Q: The target is the DRBM domain of putative protein A464R from Paramecium bursaria Chlorella virus 1.

Target sequence: NYKDRLLKHTRKVELPRPEFVSVFEKGGANPSFIVDVVINGQKISTGTGKSRKDAEQNASKIALHTMGV

Starting antibody Fv, numbered sequentially along each chain: VH: QVQLVQSGAEVKKPGASVKVSCKASGYTFTNYDMNWVRQAPRQGLEWMGMIYVDKGVTRYAQKFKDRVTMTRDTSTSTVYMELSSLRSEDTAVYYCARPGGTEGFHALEYWGQGTLVTVSS VL: DIVMTQTPLSLSVTPGQPASISCRSSESFLIFNEFTLLYWYLHKPGQPPQLLIYLASNRASGVPDRFSGSGSGTDFTLKISRVEAEDVGVYYCMQDGWTQNTFGGGTKVEIK

Folding the sequences together gives this model.
């Protein structure tokens, strides 16, 4: 679970809790969600998916990679 | 039909603050972020920051982070940008802008008409 | 910090001729992000800015096919295959990187 790993890592290194914020979301027949991960007012990553959960997992995966974790 | 309507022109003295509004209509307000971009005379476009309307989380350009505050009021579908400690170089046209949708990410497709703020002694 | 450098600063173009605008970033964009967050805008006098190109190479809705974007890494190009009078204005590239959003300095396009 990439989101759980990101939350654990930020606690470990004493960073503020990541915010998962919507850039865009649309449900229905063709769902699409875009989520940014923001820490200290800085965009760390952007993830997309067909659900909010998938977008957050993908954004967390990219954020961990960016941080060398 | 997406519309972003901004408040009218303002004249301010150095050291004052200005608060520009951007009223949104024609879409679900909380589903999109809102950005602020300005242009001073004879200068280029400058990104000032943005607000994620759903949670009120903000990101500010480093240049402005100590002087700018962006807020929203979901009951009126309005975003605000307040810039404090104004200087003459803050004279500019200020625009609000919203992303177009899923494939463009933060691509700013919809823009307000602009608000001229003049800072003079 | 990522600096976006545009060249040339201005172009004077005979109607119907091509134009090419370069945008160079001081660092390569994120390679582990599958999207290149590079955008082109046109700012015409008396109007708000207008989105032309998103994600380096995709035309925004309603933008004529004479506009095209290309590039990767640090070097990006906007081309206008046949400049028309309505294309007059200042063109900006913009990056939406993971920390800061930055516009290039602009390229003024005029008809001669």
């Amino acid at each position: 679970n990439y989101k759980d790993r990101l939350l654990k890592h930020t606690r470990k290194v004493e960073l503020p809790r990541p915010e998962f914020v919507s850039v865009f979301e649309k449900g229905g027949a063709n769902p699409s969600f875009i989520v940014d991960v923001v820490i200290n007012g800085q965009k760390i990553s952007t993830g997309t998916g067909k659900s909010r959960k998938d977008a957050e997992q993908n954004a967390s995966k990219i954020a961990l990679h960016t941080m060398g974790v | 039909q997406v519309q972003l309507v901004q408040s009218g022109a303002e004249v301010k003295k150095p050291g004052a603050s200005v608060k520009v509004s951007c009223k949104a209509s024609g879409y679900t307000f909380t589903n999109y972020d809102m950005n602020w971009v300005r242009q001073a005379p004879r200068q280029g476009l400058e990104w000032m920051g943005m607000i994620y309307v759903d949670k009120g989380v903000t990101r500010y350009a480093q240049k402005f982070k100590d002087r700018v505050t962006m807020t929203r009021d979901t009951s009126t579908s309005t975003v605000y940008m307040e810039l404090s400690s104004l200087r003459s170089e803050d004279t500019a046209v200020y625009y609000c802008a919203r992303p177009g949708g899923t494939e463009g990410f933060h691509a700013l497709e919809y823009w307000g008409q602009g608000t001229l703020v003049t800072v003079s002694s | 910090d990522i600096v976006m450098t545009q060249t040339p600063l201005s172009l004077s173009v005979t109607p119907g001729q091509p134009a090419s605008i370069s945008c160079r970033s001081s660092e390569s964009f994120l390679i582990f992000n599958e999207f290149t967050l590079l955008y082109w805008y046109l700012h015409k006098p008396g109007q708000p800015p207008q989105l032309l190109i998103y994600l380096a190479s995709n035309r925004a809705s309603g933008v004529p096919d004479r506009f095209s974007g290309s590039g990767s890494g640090t070097d990006f190009t906007l081309k206008i295959s046949r400049v028309e009078a309505e294309d007059v204005g200042v063109y900006y590239c913009m990056q939406d990187g993971w920390t800061q959003n930055t516009f290039g300095g602009g390229t003024k396009v005029e008809i001669k």

A: Every structure here is predicted, and all statements about binding are inferred from those models rather than measured.

Q: What does VH R59K do?

A: It is expected to make a weaker binder. VH R59 rests against target V38 and K43, despite sharing the latter's positive charge. Lysine keeps that charge, yet the variant has no reliable pose, suggesting that arginine's broad, flat tip matters for packing.

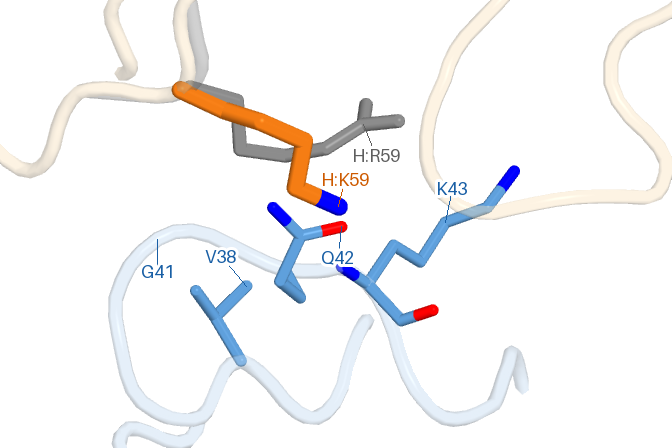
VH R59K is overlaid on the earlier pose near target V38 and K43, with the old side chain gray, the new one orange and target residues blue. Dashes in these pictures mark polar contacts in a single prediction; a bond that most other predictions lack is treated as absent in the text.

Q: What about VH Y52F?

A: A much weaker binder is expected. VH Y52 lies against target V21, D36 and V38 and hydrogen-bonds to D36. Phenylalanine lacks only the hydroxyl, but the complex becomes uncertain, so that bond is probably important.

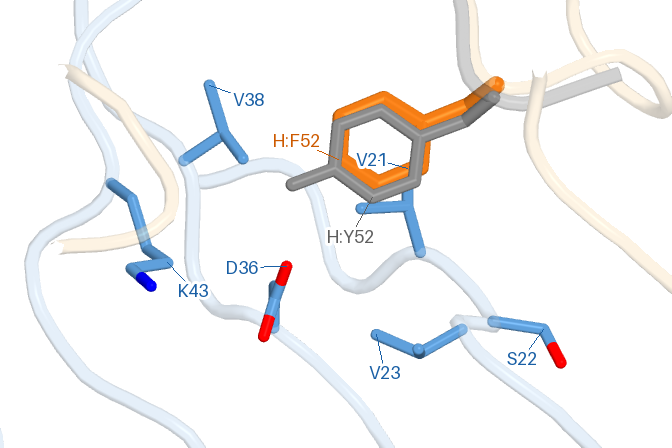
VH Y52F is overlaid on the earlier pose near target V21, D36 and V38.

Q: And VH Y52A?

A: This too is expected to be a much weaker binder. Alanine offers neither the ring for packing nor the hydroxyl for target D36, and no dependable pose emerges.

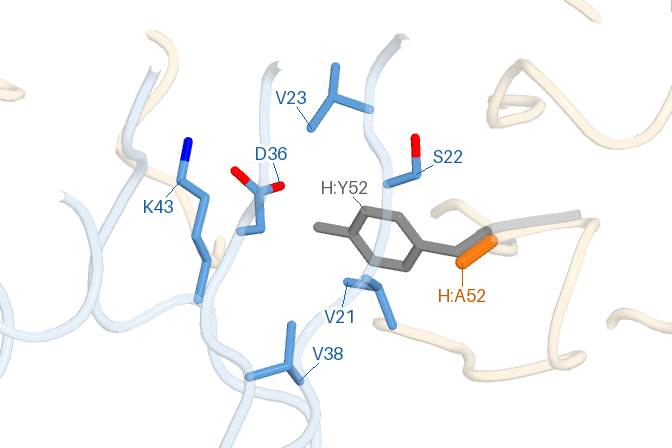
VH Y52A is superimposed on the earlier pose beside target V21, D36 and V38.

Q: How does VH N31V fare?

A: Predicted binding is about unchanged, so the starting sequence remains the working design. Asparagine only grazes target V23, F24 and E25, and valine brushes those and S22. Elsewhere, VL F32 gains contact with target I62, while VL D96 loses a backbone hydrogen bond to target K43.

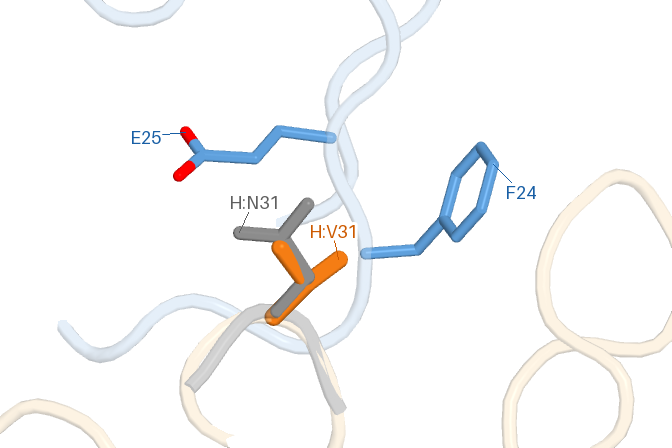
VH N31V is shown beside target F24 and E25.

Q: What happens with VH Y52R?

A: The variant is expected to be a far weaker binder, and it cannot be placed reliably. Arginine could in principle pair with target D36, but its flexible, charged chain seems a poor substitute for a ring against target V21 and V38.

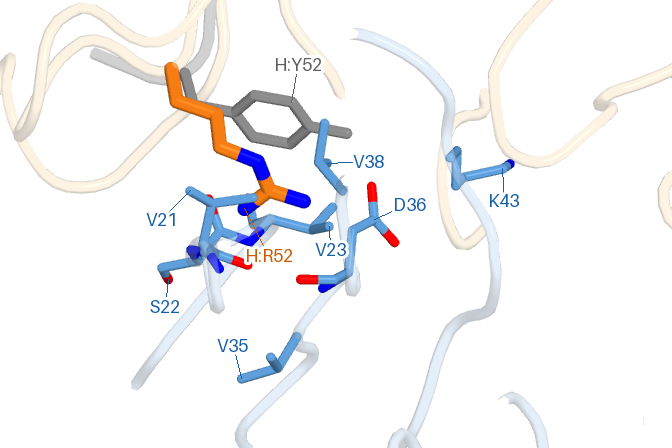
VH Y52R is overlaid on the earlier pose near target V21, D36 and V38.

Q: And VH D54Y?

A: Expect a much weaker binder. VH D54, in CDR-H2, hydrogen-bonds to the backbone of target S22. With tyrosine the pose is uncertain, perhaps because the bulky ring does not fit beside that strand.

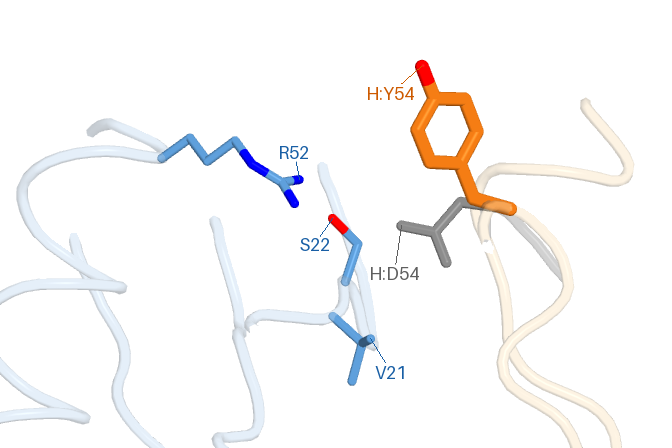
VH D54Y is shown with target V21, S22 and R52.

Q: What does VH F105L do?

A: It is expected to give a stronger binder and becomes the working design. In CDR-H3, phenylalanine contacts target I34, T46 and T48, whereas leucine keeps only I34. However, VH D33 gains packing and a backbone hydrogen bond with target V23, and VH H106 settles against target D36. The smaller hydrophobic side chain may let neighboring loops sit closer to the target's strands.

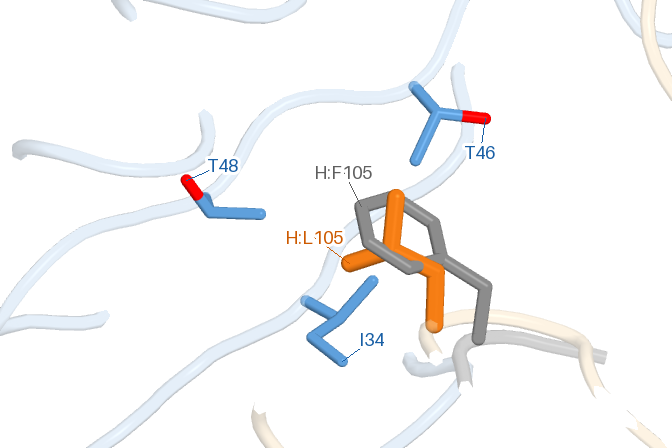
VH F105L is shown with target I34, T46 and T48.

Q: How about VH D33A?

A: A much stronger binder is expected, and the replacement is carried forward. Alanine keeps aspartate's packing and backbone hydrogen bond with target V23. VH P99 now also meets that valine, and VL W98 reaches target T66. The likely benefit is removing a charge from beside a hydrophobic side chain, where shedding water is costly.

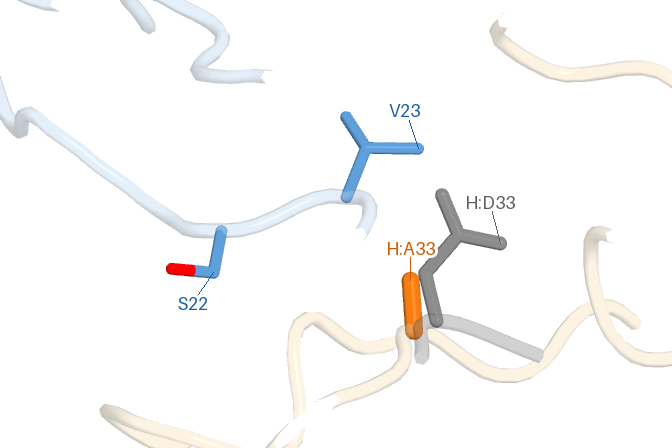
VH D33A is shown beside target S22 and V23.

Q: What about VH N31S together with VL N33S?

A: The pair is expected to make a stronger binder, and both join the working design. VH N31 by now packs and hydrogen-bonds with target E25, and serine preserves those contacts. VL N33 skims target I44, S45, T46 and I62, while serine skims only the latter two.

Nearby, VL I31 and VL F32 gain backbone hydrogen bonds to target T66 and T46, respectively. VH Y52 adds contact with target S22, though VL W98 loses its packing against target I44 and T66. Smaller side chains may help the backbones approach, but neither replacement can be credited alone.

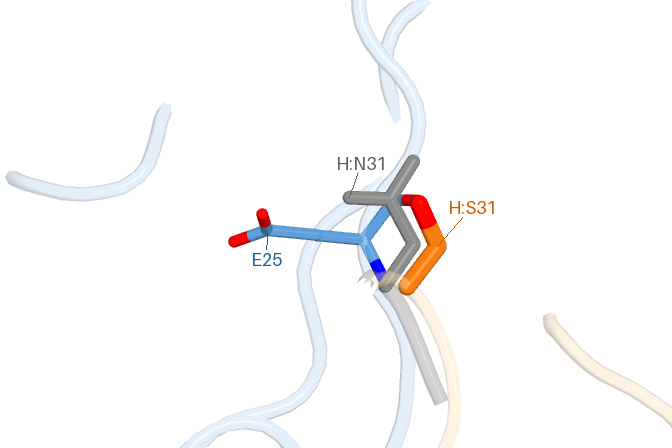
VH N31S is shown beside target E25.

Q: And VH P99L with VL I31T?

A: That variant is expected to be a far weaker binder. Leucine contacts target V23 as proline does, but threonine loses the backbone bond from VL I31 to target T66. VH A33 loses its packing with target V23, and VH Y52 and VH D54 each give up an interaction with target S22, although VH T102 gains contact with target F24. Proline's rigidity may help organize this region, but the replacements' effects cannot be separated.

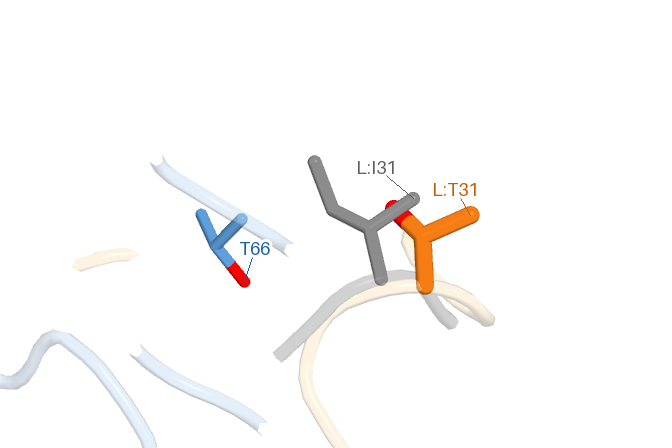
VL I31T is shown beside target T66.

Q: What comes of VH Y52R with VL T99G?

A: Again, a much weaker binder is expected, with no trustworthy pose. The variant removes both the tyrosine that bonds to target D36 and the threonine that packs and hydrogen-bonds with target Q42. VH Y52R is damaging alone in the starting design, so it may account for this result, leaving glycine's effect unknown.

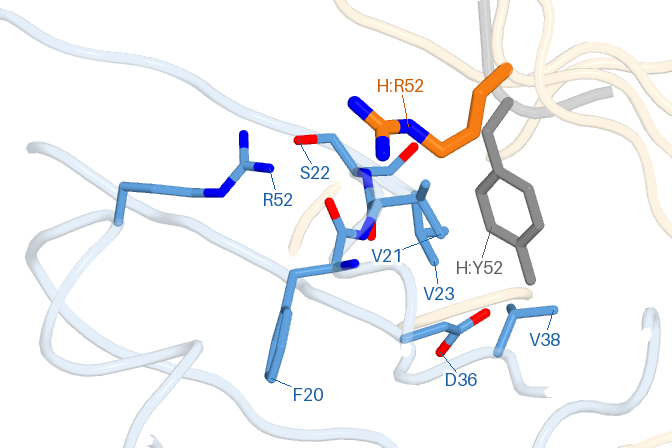
VH Y52R is superimposed on the earlier pose near target V21, S22, D36 and V38.

Q: How about VH D54N with VH T102D?

A: Expected binding stays about the same, and neither is kept. VH D54 has hydrogen bonds to target S22 and a salt bridge to target R52, whereas asparagine merely brushes target E25. VH D102 retains threonine's bond to target S32 and adds packing with target F24 and a salt bridge to target K26. VL loses hydrogen bonds to target Q42 and T66. The gains and losses may cancel.

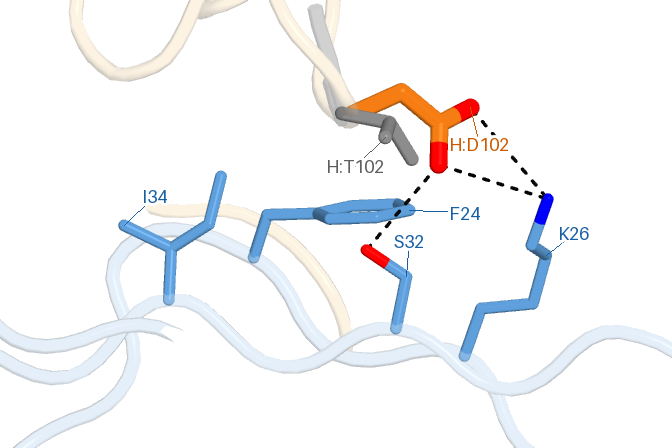
VH T102D is shown with target F24, K26, S32 and I34.

Q: What does VH T58A change?

A: The binder is expected to be about as strong as before, and the working design stays. Threonine hardly reaches target G41 and alanine makes no consistent contact, so there is apparently little to lose.

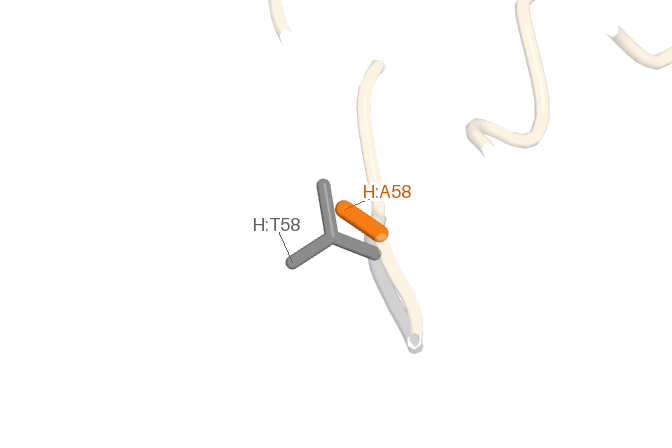
VH T58A is shown with no target residue near enough to draw.

Q: And VH T30Y?

A: Predicted strength is essentially level, so it is not adopted. Threonine has no lasting contact with the target, and even the larger tyrosine only grazes target E25, suggesting a peripheral position.

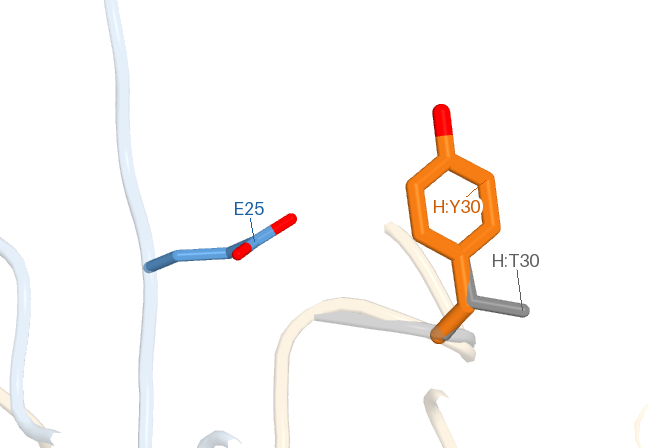
VH T30Y is shown beside target E25.

Q: What about VL F32N with VL T99I?

A: Together they are expected to give a weaker binder. Asparagine hydrogen-bonds to the backbone of target T46 but lacks phenylalanine's packing against target I44 and T66. Isoleucine loses threonine's hydrogen bond and close fit with target Q42. Contacts shift elsewhere too, including lost packing between VH A33 and target V23. Either replacement, or both, could be responsible.

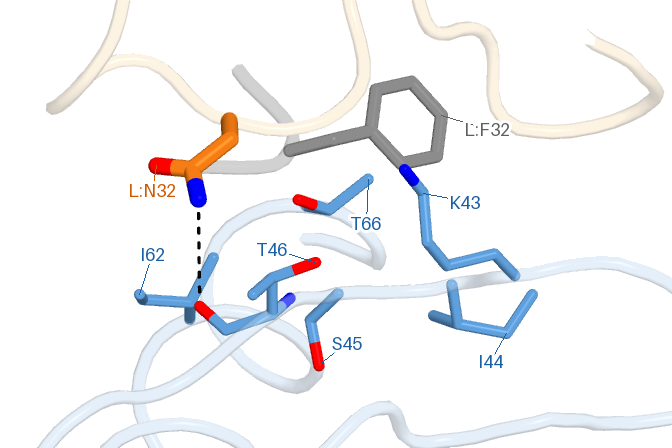
VL F32N is shown with target I44, T46, I62 and T66.

Q: Which design ranks best overall?

A: The one carrying VH N31S, VH D33A, VH F105L and VL N33S. It is expected to be a much stronger binder than the start, and its interface is confidently modelled.

Its sequence: VH: QVQLVQSGAEVKKPGASVKVSCKASGYTFTSYAMNWVRQAPRQGLEWMGMIYVDKGVTRYAQKFKDRVTMTRDTSTSTVYMELSSLRSEDTAVYYCARPGGTEGLHALEYWGQGTLVTVSS VL: DIVMTQTPLSLSVTPGQPASISCRSSESFLIFSEFTLLYWYLHKPGQPPQLLIYLASNRASGVPDRFSGSGSGTDFTLKISRVEAEDVGVYYCMQDGWTQNTFGGGTKVEIK

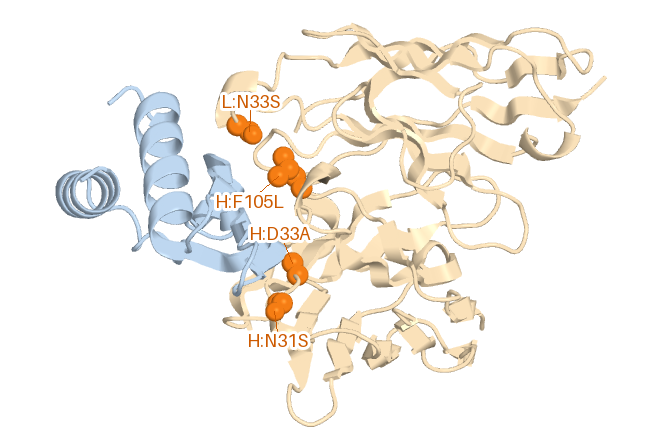
The whole complex shows the target in pale blue and the binder in pale orange, with side chains that differ from the start as orange spheres.

Q: What does this target want from a binder?

A: The predictions favor a close fit along the target strand from E19 to E25, with backbone hydrogen bonds from CDR-H1 and small, uncharged VH A33 against target V23. They favor tyrosine at VH 52, supplying both a ring and a hydroxyl for target D36, arginine over lysine at VH 59, and leucine over phenylalanine at VH 105 beside target I34.

Less certainly, because the evidence comes from paired replacements, they favor serines at VH 31 and VL 33, proline at VH 99, hydrophobic VL I31 and VL F32 near target T66, and the hydroxyl-bearing VL T99 beside target Q42. They argue against aspartate at VH 33, a bulky ring at VH 54 and giving up VH Y52.